# Reading a Binder Interface Through Replacements: The ASCH Domain-Containing Protein from Mesorhizobium

The target is the ASCH domain-containing protein from Mesorhizobium.

Target sequence: MKGSPRNMTTPSSADSPPAISIQQPWAELILQGKKSIEVRSWNPTYRGPVWLHTGLKVNEELDEQFGLSGLYRGGFVGRFELANIIRFDVDRWSMWRSRHLVEGPMIGELYGWMIREPIRMRPIPSKGKLGLFHPEPEVQHLLDSSVD

Starting binder, the first baseline: SRRDIRLVRRLRRLLRRARRLEGPEQDAVFDQMYEILDQLDSNYAMIIDMMLEYLHLLAQEGKPEFEAAADKVEGVVEQYLAELEAEEAAAQ

Computed backbone of the complex, before any changes:
């Protein structure tokens, strides 16, 4: 039987929330609580807290459409709860437009990621990755200490 | 516009090329597709961008779902091109 003195001090990456990179201005709209459904083409099994990262891409027209400017880019900006994922159909797309904020008709096979409890944080610069990813351990440490 | 038609046709060619590649060469082709999408102002371009990010992830992880996902992206690209061509014809 192995007793381990490290059981009480070492956080496990398996218990840490994953992250997702969402382009601006969508990330800011999530943090403001105006966008409560994120639109994606895929449906993972994960549910729970997710670190919100935003990339470097700038879309000035879209920012202006939402009356936004000076948005932080290139790092982590918050956290939210991924409560559920639903599959869109034409009726849901139209009925929930005020939550996903995407104009125009439904295009392709789409899923709505239902977001609750967005929390804004002081930005932490970092490169993003595709999909749901686990931040490097050093970054994870900074993220854990940045939310109160 | 005729410029948008040319861009979307190039996007289609690049997608077909990406399906035949792996590793860093494939990543470079994905990056070229993202650059094309940045030059397009359409709901189609936004949707294709998000679909390509997932397709790119499948490629990096070597997932068998890649081919089916790529077929779906091609379908949306063809739909976009058809819309642009119809708009161009109607403008005549």
């Amino acid at each position: 039987m192995k007793g381990s003195p490290r059981n009480m001090t070492t956080p496990s990456s398996a218990d840490s929330p994953p992250a997702i990179s969402i382009q601006q201005p969508w990330a800011e709209l999530i943090l403001q609580g105006k966008k409560s459904i994120e639109v994606r083409s895929w449906n993972p099994t994960y549910r729970g807290p997710v670190w919100l990262h935003t990339g470097l891409k700038v879309n000035e027209e879209l920012d202006e459409q939402f009356g936004l400017s000076g948005l932080y880019r290139g790092g982590f900006v918050g956290r939210f709860e991924l409560a559920n994922i639903i599959r869109f159909d034409v009726d849901r797309w139209s009925m929930w437009r005020s939550r996903h904020l995407v104009e125009g008709p439904m295009i392709g096979e789409l899923y709505g990621w239902m977001i609750r409890e967005p929390i804004r944080m002081r930005p932490i610069p970092s490169k993003g990755k595709l999909g749901l990813f686990h931040p490097e351990p050093e970054v994870q440490h900074l993220l854990d200490s940045s939310v109160d | 516009s005729r410029r948008d038609i040319r861009l979307v046709r190039r996007l289609r060619r690049l997608l077909r090329r990406a399906r035949r590649l792996e590793g860093p060469e494939q990543d470079a082709v994905f990056d070229q597709m993202y650059e094309i999408l940045d030059q397009l102002d359409s709901n189609y371009a936004m949707i294709i961008d998000m679909m390509l990010e997932y397709l790119h992830l499948l490629a990096q992880e070597g997932k068998p779902e890649f081919e089916a996902a790529a077929d779906k992206v091609e379908g949306v690209v063809e739909q976009y091109l058809a819309e642009l061509e119809a708009e161009e014809a109607a403008a005549q």

Every structure and every outcome below is a structure prediction model's view of the interface; none was measured in a laboratory.

## Helix 3 across the target's loops

Trial 1 combined two replacements on the binder's helix 3, N43L and L57I. In the baseline, N43 used its side chain to hydrogen-bond to the backbone of the target's E103, while L57 packed against the target's L130. Together, N43L and L57I were predicted to render the binder less potent at binding the target, so the baseline stayed as it was. L43 now lay against the target's G104, P105 and I107, and I57 reached W42, L130 and G131. The binder's D49, however, lost its salt bridge with the target's K57. A likely reason is that the added nonpolar contact did not repay the lost polar ones, though the two replacements were not separated.

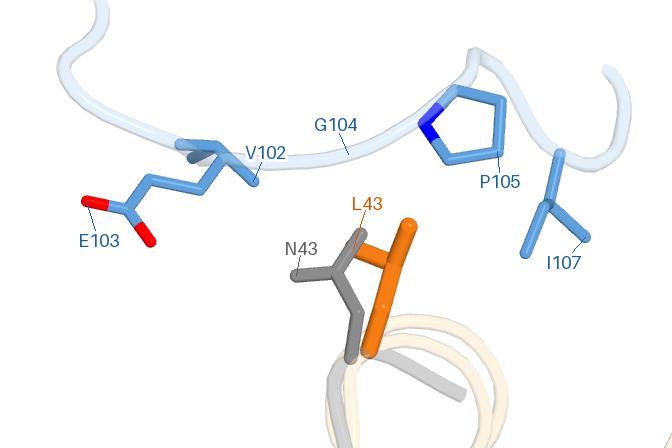
N43L in close-up beside the target's V102, E103, G104, P105 and I107, with the old side chain gray, the new one orange and the target's residues blue. These views use one predicted model apiece and draw its polar contacts as dashes; a bond that most other predictions lack is treated as absent in the text.

Trial 2 made three replacements: D49S and M50E on helix 3, and K72E on helix 4. D49 had formed a salt bridge with the target's K57, M50 had packed on V39 and R40, and K72 had paired with the target's E109. Applied to this binder, the set was predicted to be strongly detrimental to binding the target, and the baseline was kept. S49 made no lasting contact. E50 gained hydrogen bonds to S41 and W42, but E72 set a negative charge near the negative E109. The lost and reversed charge pairing probably outweighed E50's new bonds.

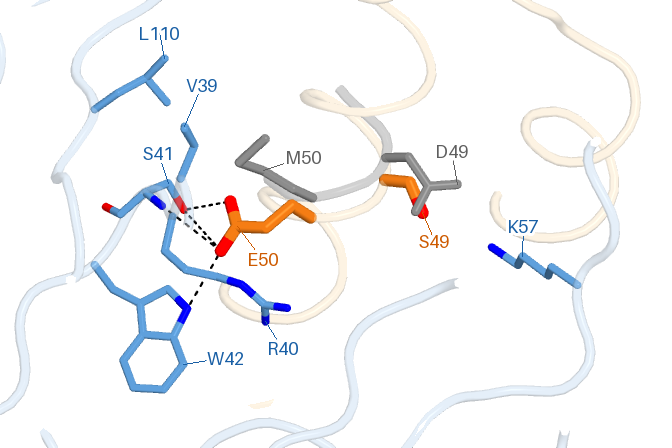
D49S and M50E near the target's V39, R40, S41, W42, K57 and L110.

Trial 3 returned to helix 3 with N43Y, Y54D and L57Y. N43 still held the backbone of the target's E103, Y54 packed on W42, and L57 packed on L130. Looking at N43Y, Y54D and L57Y, the predicted binding verdict was favorable, and this design became the new baseline. Y43 packed on the target's V102, G104, P105 and I107 and hydrogen-bonded to the backbone of G104 and P105. D54 formed a salt bridge with R40 and hydrogen bonds to S41 and W42, while Y57 covered W42, L130 and G131. The two tyrosines probably helped by joining broad aromatic surface to a polar group, but the trial cannot divide the credit among the three.

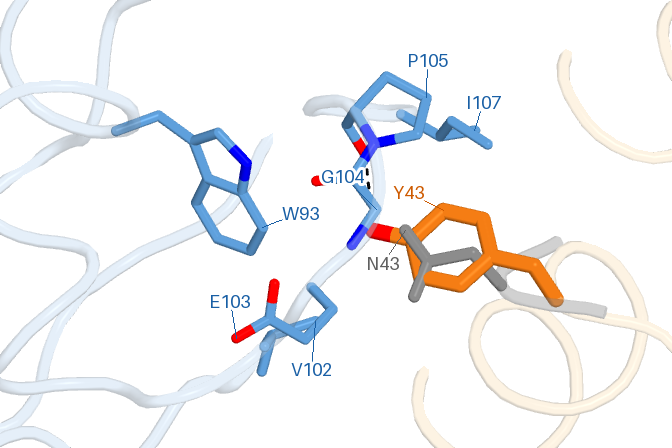
N43Y beside the target's W93, V102, E103, G104, P105 and I107.

## Around the target's I107

Trial 4 replaced three residues of the new baseline: Y44M and L58R on helix 3, and V76L on helix 4. Y44 and V76 both packed on the target's I107, and L58 only grazed W42. In the mutant carrying Y44M, L58R and V76L, predicted target binding diminished sharply, and the baseline was unchanged. M44 and L76 still touched I107, and R58 hydrogen-bonded to the backbone of S41. The binder's D54 lost its salt bridge with R40, and K72 no longer packed on E109. These modest changes do not explain so large a drop.

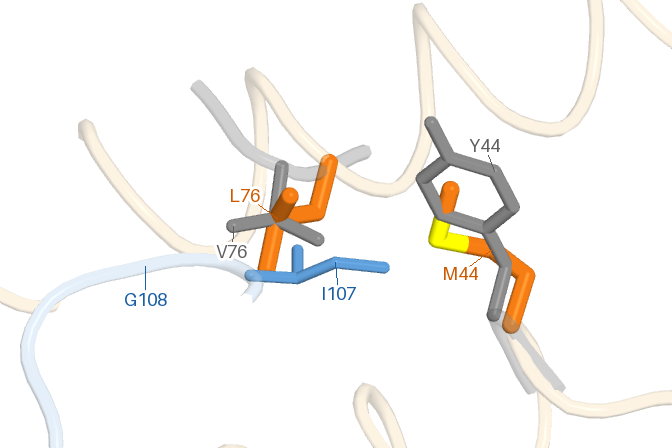
Y44M and V76L near the target's I107 and G108.

## The aromatic site at W42 and L130

Trial 5 paired two neighboring replacements on helix 3, H56I and Y57W. H56 packed on the target's L130, and Y57 lay across W42, L130 and G131. The short version for H56I with Y57W: likely much worse binding, with the baseline retained. The model could not place this variant on the target with confidence, so there were no new contacts to interpret. The larger tryptophan may have fitted poorly, but the loss of H56 could equally have mattered.

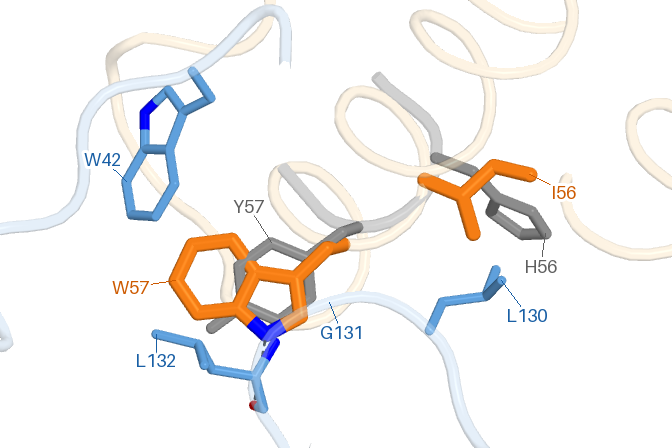
H56I and Y57W near the target's W42, L130, G131 and L132.

Trial 6 combined D38Y on helix 2 with D49M and Y57R on helix 3. D38 formed a salt bridge with the target's K57, D49 hydrogen-bonded to Q23, and Y57 covered W42, L130 and G131. The three replacements were predicted to render the binder far less potent at binding the target; the baseline stood. Y38 packed on K57 without pairing with its charge, M49 had no stable partner, and R57 kept only W42. Losing two acids near a lysine, along with an aromatic ring, is a plausible cause.

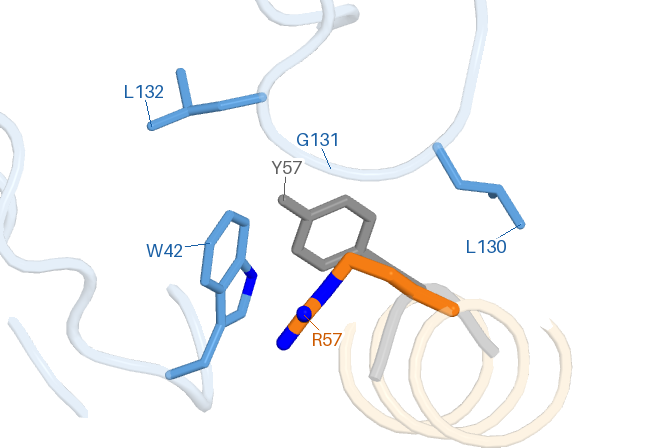
Y57R near the target's W42, L130, G131 and L132.

Trial 7 tested D38E, M50I and E53D. D38 was paired with the target's K57, M50 packed on R40 and S41, and E53 packed on L130. Applied to this binder, the combination was predicted to be detrimental to binding the target, and it was not carried forward. E38 made only slight contact with K57, I50 moved onto V39 and R40, and D53 scarcely reached L130. Since both acid swaps kept their charge, side-chain length probably mattered, although M50I may have contributed.

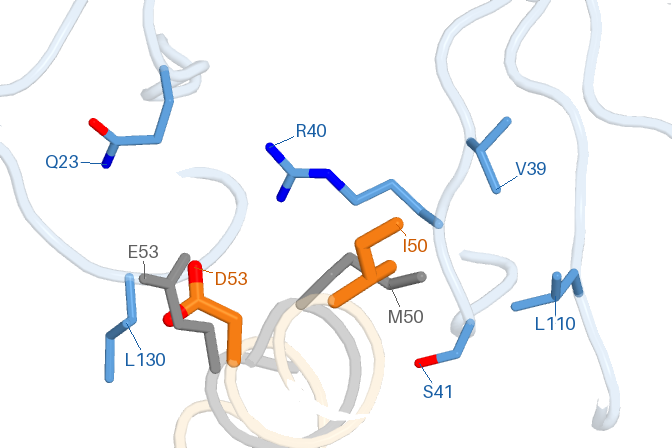
M50I and E53D near the target's Q23, V39, R40, S41, L110 and L130.

Trial 8 again included D38E, now with M51Y and Y57H. D38 held the target's K57, M51 made marginal contact with S41, and Y57 packed on W42, L130 and G131. Looking at D38E, M51Y and Y57H, the predicted binding verdict was unfavorable, leaving the baseline in place. Y51 gained packing on S41, G108 and L110 and hydrogen bonds to the backbone of I107 and E109. H57 kept all three of its predecessor's neighbors. The weakened contact between E38 and K57 is one candidate cause, as it also appeared in trial 7.

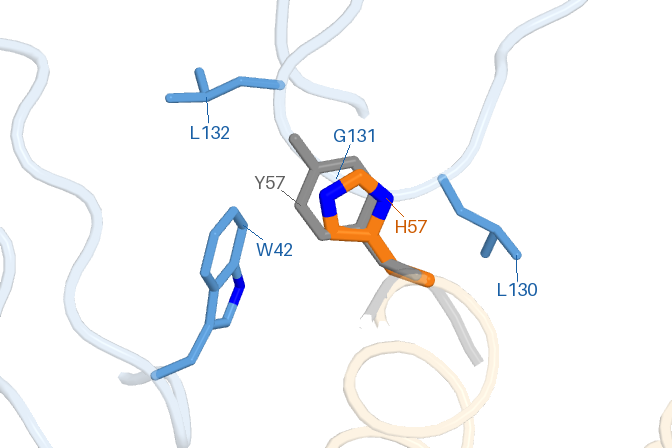
Y57H near the target's W42, L130, G131 and L132.

Trial 9 placed smaller side chains at three helix 3 positions: Y43V, H56V and Y57T. Y43 packed on the target's V102, G104, P105 and I107 and bonded to the backbone of G104 and P105; H56 touched L130; Y57 covered W42, L130 and G131. In the mutant carrying Y43V, H56V and Y57T, predicted target binding diminished sharply, and the baseline remained. No reliable placement on the target emerged. The likely reason is the loss of side-chain surface, including two aromatic rings.

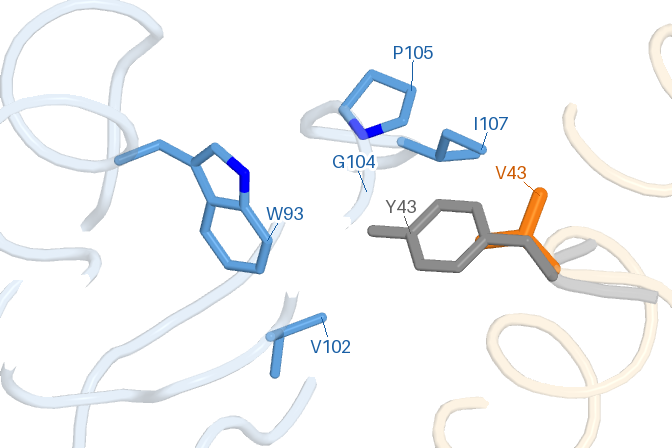
Y43V laid onto the earlier design's pose, beside the target's W93, V102, G104, P105 and I107.

Trial 10 changed the same two tyrosines differently, with Y43L and Y57E. Their baseline contacts were those just described: the 102–107 stretch for Y43, and W42, L130 and G131 for Y57. The short version for Y43L with Y57E: likely much worse binding, and no change of baseline. Again the model gave no trustworthy placement. Both rings were gone, and E57 would have brought a charge to a site that includes the nonpolar L130, either of which could have hurt.

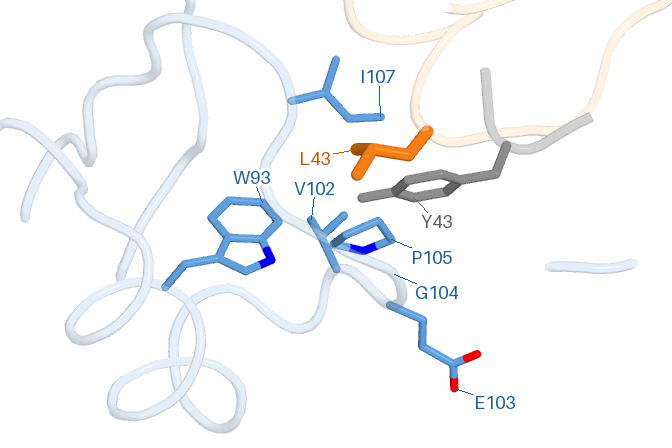
Y43L beside the target's W93, V102, E103, G104, P105 and I107.

## Helix 4 and the target's E109

Trial 11 joined E53K on helix 3 with K72N on helix 4. E53 packed on the target's L130, and K72 both packed on E109 and formed a salt bridge with it. The pair was predicted to render the binder more potent at binding the target, and it became the new baseline. K53 still packed on L130. N72 exchanged the salt bridge for a side-chain hydrogen bond to the backbone of E109. Elsewhere, Y57 gained a hydrogen bond to the backbone of L132 and L58 packed on W42, while D54 lost its salt bridge with R40. N72 may have suited E109 through its polar amide, but neither replacement was tested alone.

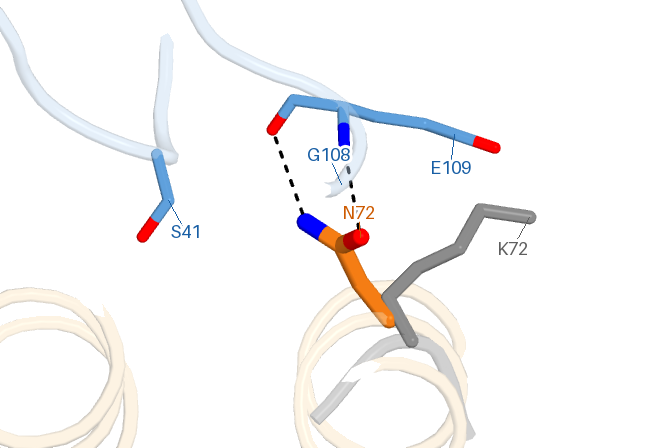
K72N near the target's S41, G108 and E109.

## The edge at R40, S41 and W42

Trial 12 altered the updated baseline with M50F, K53Q and D54N. M50 packed on the target's R40 and K53 on L130, while D54 hydrogen-bonded to S41, including its backbone, and packed on W42. Applied to this binder, the set was predicted to be strongly detrimental to binding the target, so the baseline held. F50 touched R40 and L110, Q53 kept L130, and N54 lost the bond to S41's backbone. Y57 also lost its bond to L132, and L58 its packing on W42. The bulk of F50 may have been a poor fit, but the cause remains mixed.

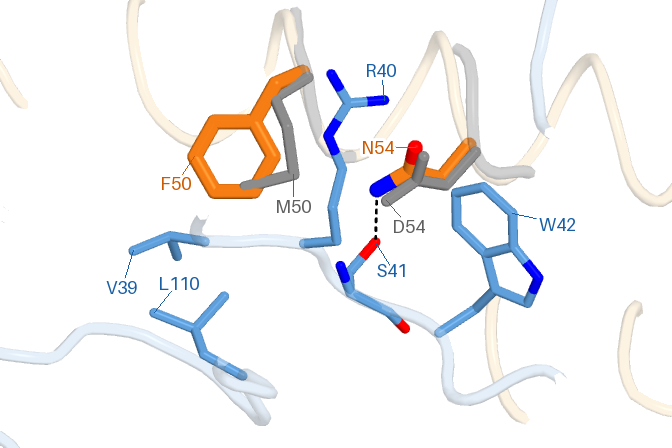
M50F and D54N near the target's V39, R40, S41, W42 and L110.

Trial 13 tested I47L on helix 3 and Q79L on helix 4, two residues that made only slight contact with the target's I107. Looking at I47L and Q79L, the predicted binding verdict was neutral, and the baseline was not replaced. L47 packed more fully on I107, while L79 still only brushed it. The exchange at position 47 kept a similar size and nonpolar character, which may explain the small effect.

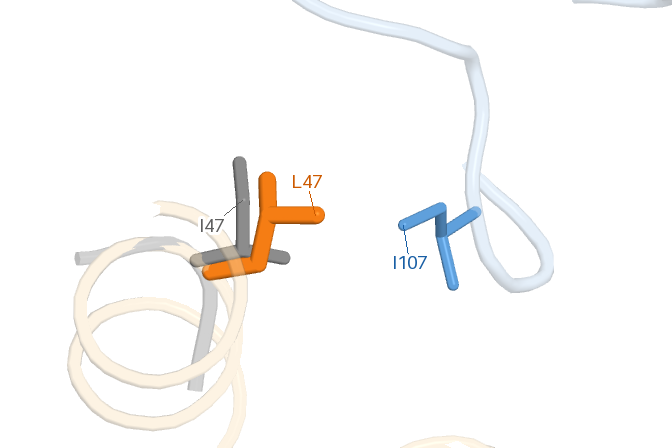
I47L beside the target's I107.

Trial 14 cut back two helix 3 side chains with M50S and D54G. M50 packed on the target's R40; D54 bonded to S41 and packed on W42. In the mutant carrying M50S and D54G, predicted target binding was preserved, though the baseline was not updated. S50 and G54 kept only faint contacts, and the Y57 bond to L132 and the L58 packing on W42 also disappeared. The contacts alone would have suggested a loss, so they do not explain this result.

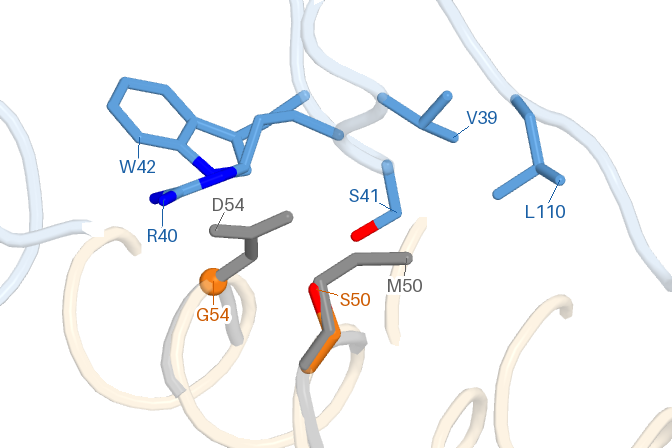
M50S and D54G near the target's V39, R40, S41, W42 and L110.

## Lightly engaged positions

Trial 15 combined I47M on helix 3 with E83A on helix 4 and Q92A at the chain's end. I47 barely met the target's I107, and the other two had no stable target contact. The short version for I47M, E83A and Q92A: likely no change, and the baseline continued. M47 packed on I107 and L110, while A83 and A92 remained out of contact. The latter two probably mattered little because they lay away from the target.

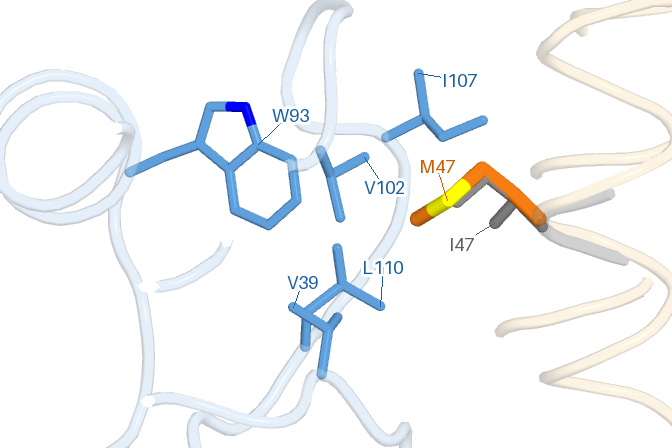
I47M near the target's V39, W93, V102, I107 and L110.

Trial 16 tested D41S in a loop and A69N on helix 4. D41 sat near the target's E61, an unfavorable pairing of like charges, and A69 had no steady contact. The two replacements were predicted to render the binder neither more nor less potent at binding the target, so the baseline persisted. S41 of the binder removed the charge clash, and N69 hydrogen-bonded to the backbone of the target's own S41. Neither apparent gain registered, perhaps because both interactions were weak.

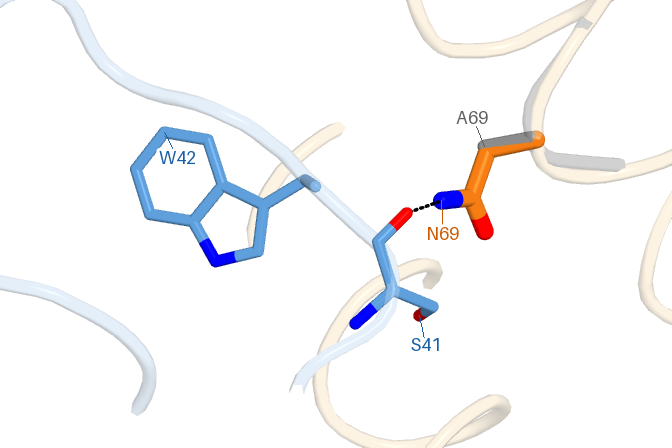
A69N near the target's S41 and W42.

## Larger side chains along helix 3

Trial 17 introduced D49Y, M51W and D54E. D49 lightly touched the target's Q23 and K57, M51 packed on S41, and D54 bonded to S41 and packed on W42. Applied to this binder, the trio was predicted to be strongly detrimental to binding the target, and the baseline was retained. Y49 packed on Q23 and K57, W51 spread over S41, I107, G108 and L110, and E54 regained a salt bridge with R40. Yet M50, Y57 and L58 lost contacts with R40, L132 and W42. The two bulky rings may have disturbed the surrounding fit.

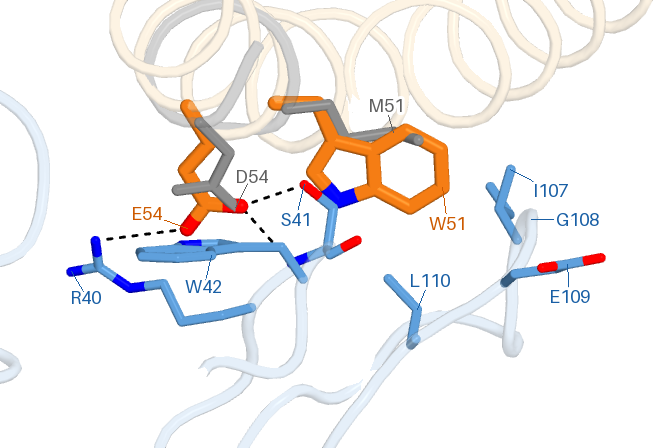
M51W and D54E near the target's R40, S41, W42, I107, G108, E109 and L110.

Trial 18 tested K53W on helix 3 and N72Y on helix 4. K53 packed on the target's L130; N72 packed on E109 and hydrogen-bonded to its backbone. Looking at K53W and N72Y, the predicted binding verdict was strongly unfavorable, and the baseline was unaltered. W53 reached S21, Q23 and L130, and Y72 bonded to E109 but no longer to its backbone. Y57 also lost its bond to L132. Excess bulk is a possible cause, at either position or both.

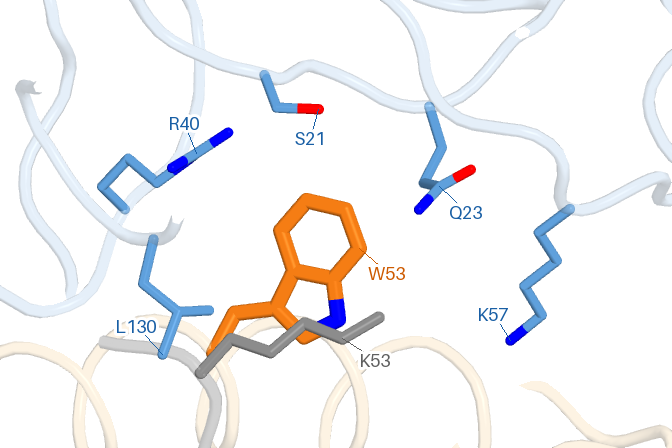
K53W near the target's S21, Q23, R40, K57 and L130.

Trial 19 paired M46L with H56Y, both on helix 3. M46 made slight contact with the target's L62 and V102, and H56 packed on L130. In the mutant carrying M46L and H56Y, predicted target binding diminished, and the baseline again stood. L46 had no steady partner, while Y56 still packed on L130. The shape or polarity of H56 may matter beyond simple contact, but M46L clouds that reading.

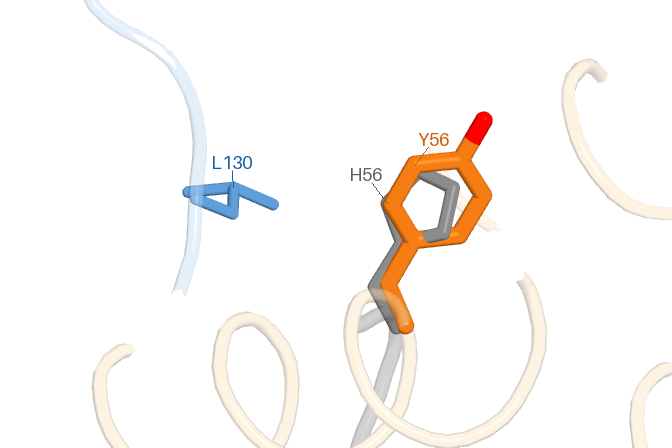
H56Y beside the target's L130.

## The final design and what this target wants

The best design overall was the baseline set in trial 11, which combined N43Y, E53K, Y54D, L57Y and K72N. It was predicted to bind far better than the starting design.

Final binder: SRRDIRLVRRLRRLLRRARRLEGPEQDAVFDQMYEILDQLDSYYAMIIDMMLKDLHYLAQEGKPEFEAAADNVEGVVEQYLAELEAEEAAAQ

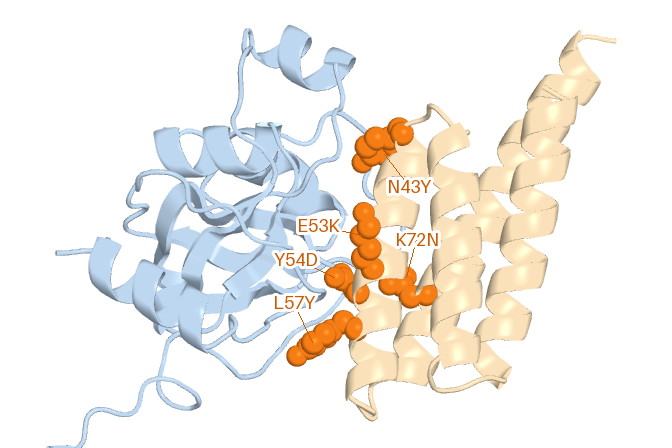
The whole final complex, with the target pale blue, the binder pale orange and the side chains that differ from the start shown as orange spheres.

The predictions favor a helix 3 that presents large aromatic side chains with a polar group at two sites. Y43 covered the target's V102, G104, P105 and I107, and Y57 covered W42, L130 and G131. Every later design that replaced either tyrosine was predicted to be worse, although other changes always accompanied it. Greater size alone is not the lesson, since Y57W also appeared in a failing pair.

Around these sites, the predictions favor an aspartate at position 38 facing the target's K57, where the longer glutamate made weaker contact. They also favor H56 and K53 beside L130, and N72 at E109. An acid at position 72 is best avoided, because it faces E109's like charge. Y44 and V76, both against I107, are sensible to keep, though they were changed only once and together.

Some positions appear more forgiving. Position 47 accepted leucine or methionine, and the joint change to S50 and G54 was neutral, even though other replacements at 50 and 54 appeared in worse designs. Bulky aromatics at 49, 51 and 53 deserve caution, since each occurred in a weaker combination. More contacts did not reliably mean better predicted binding: what the predictions favor is well-matched size and charge at the key positions.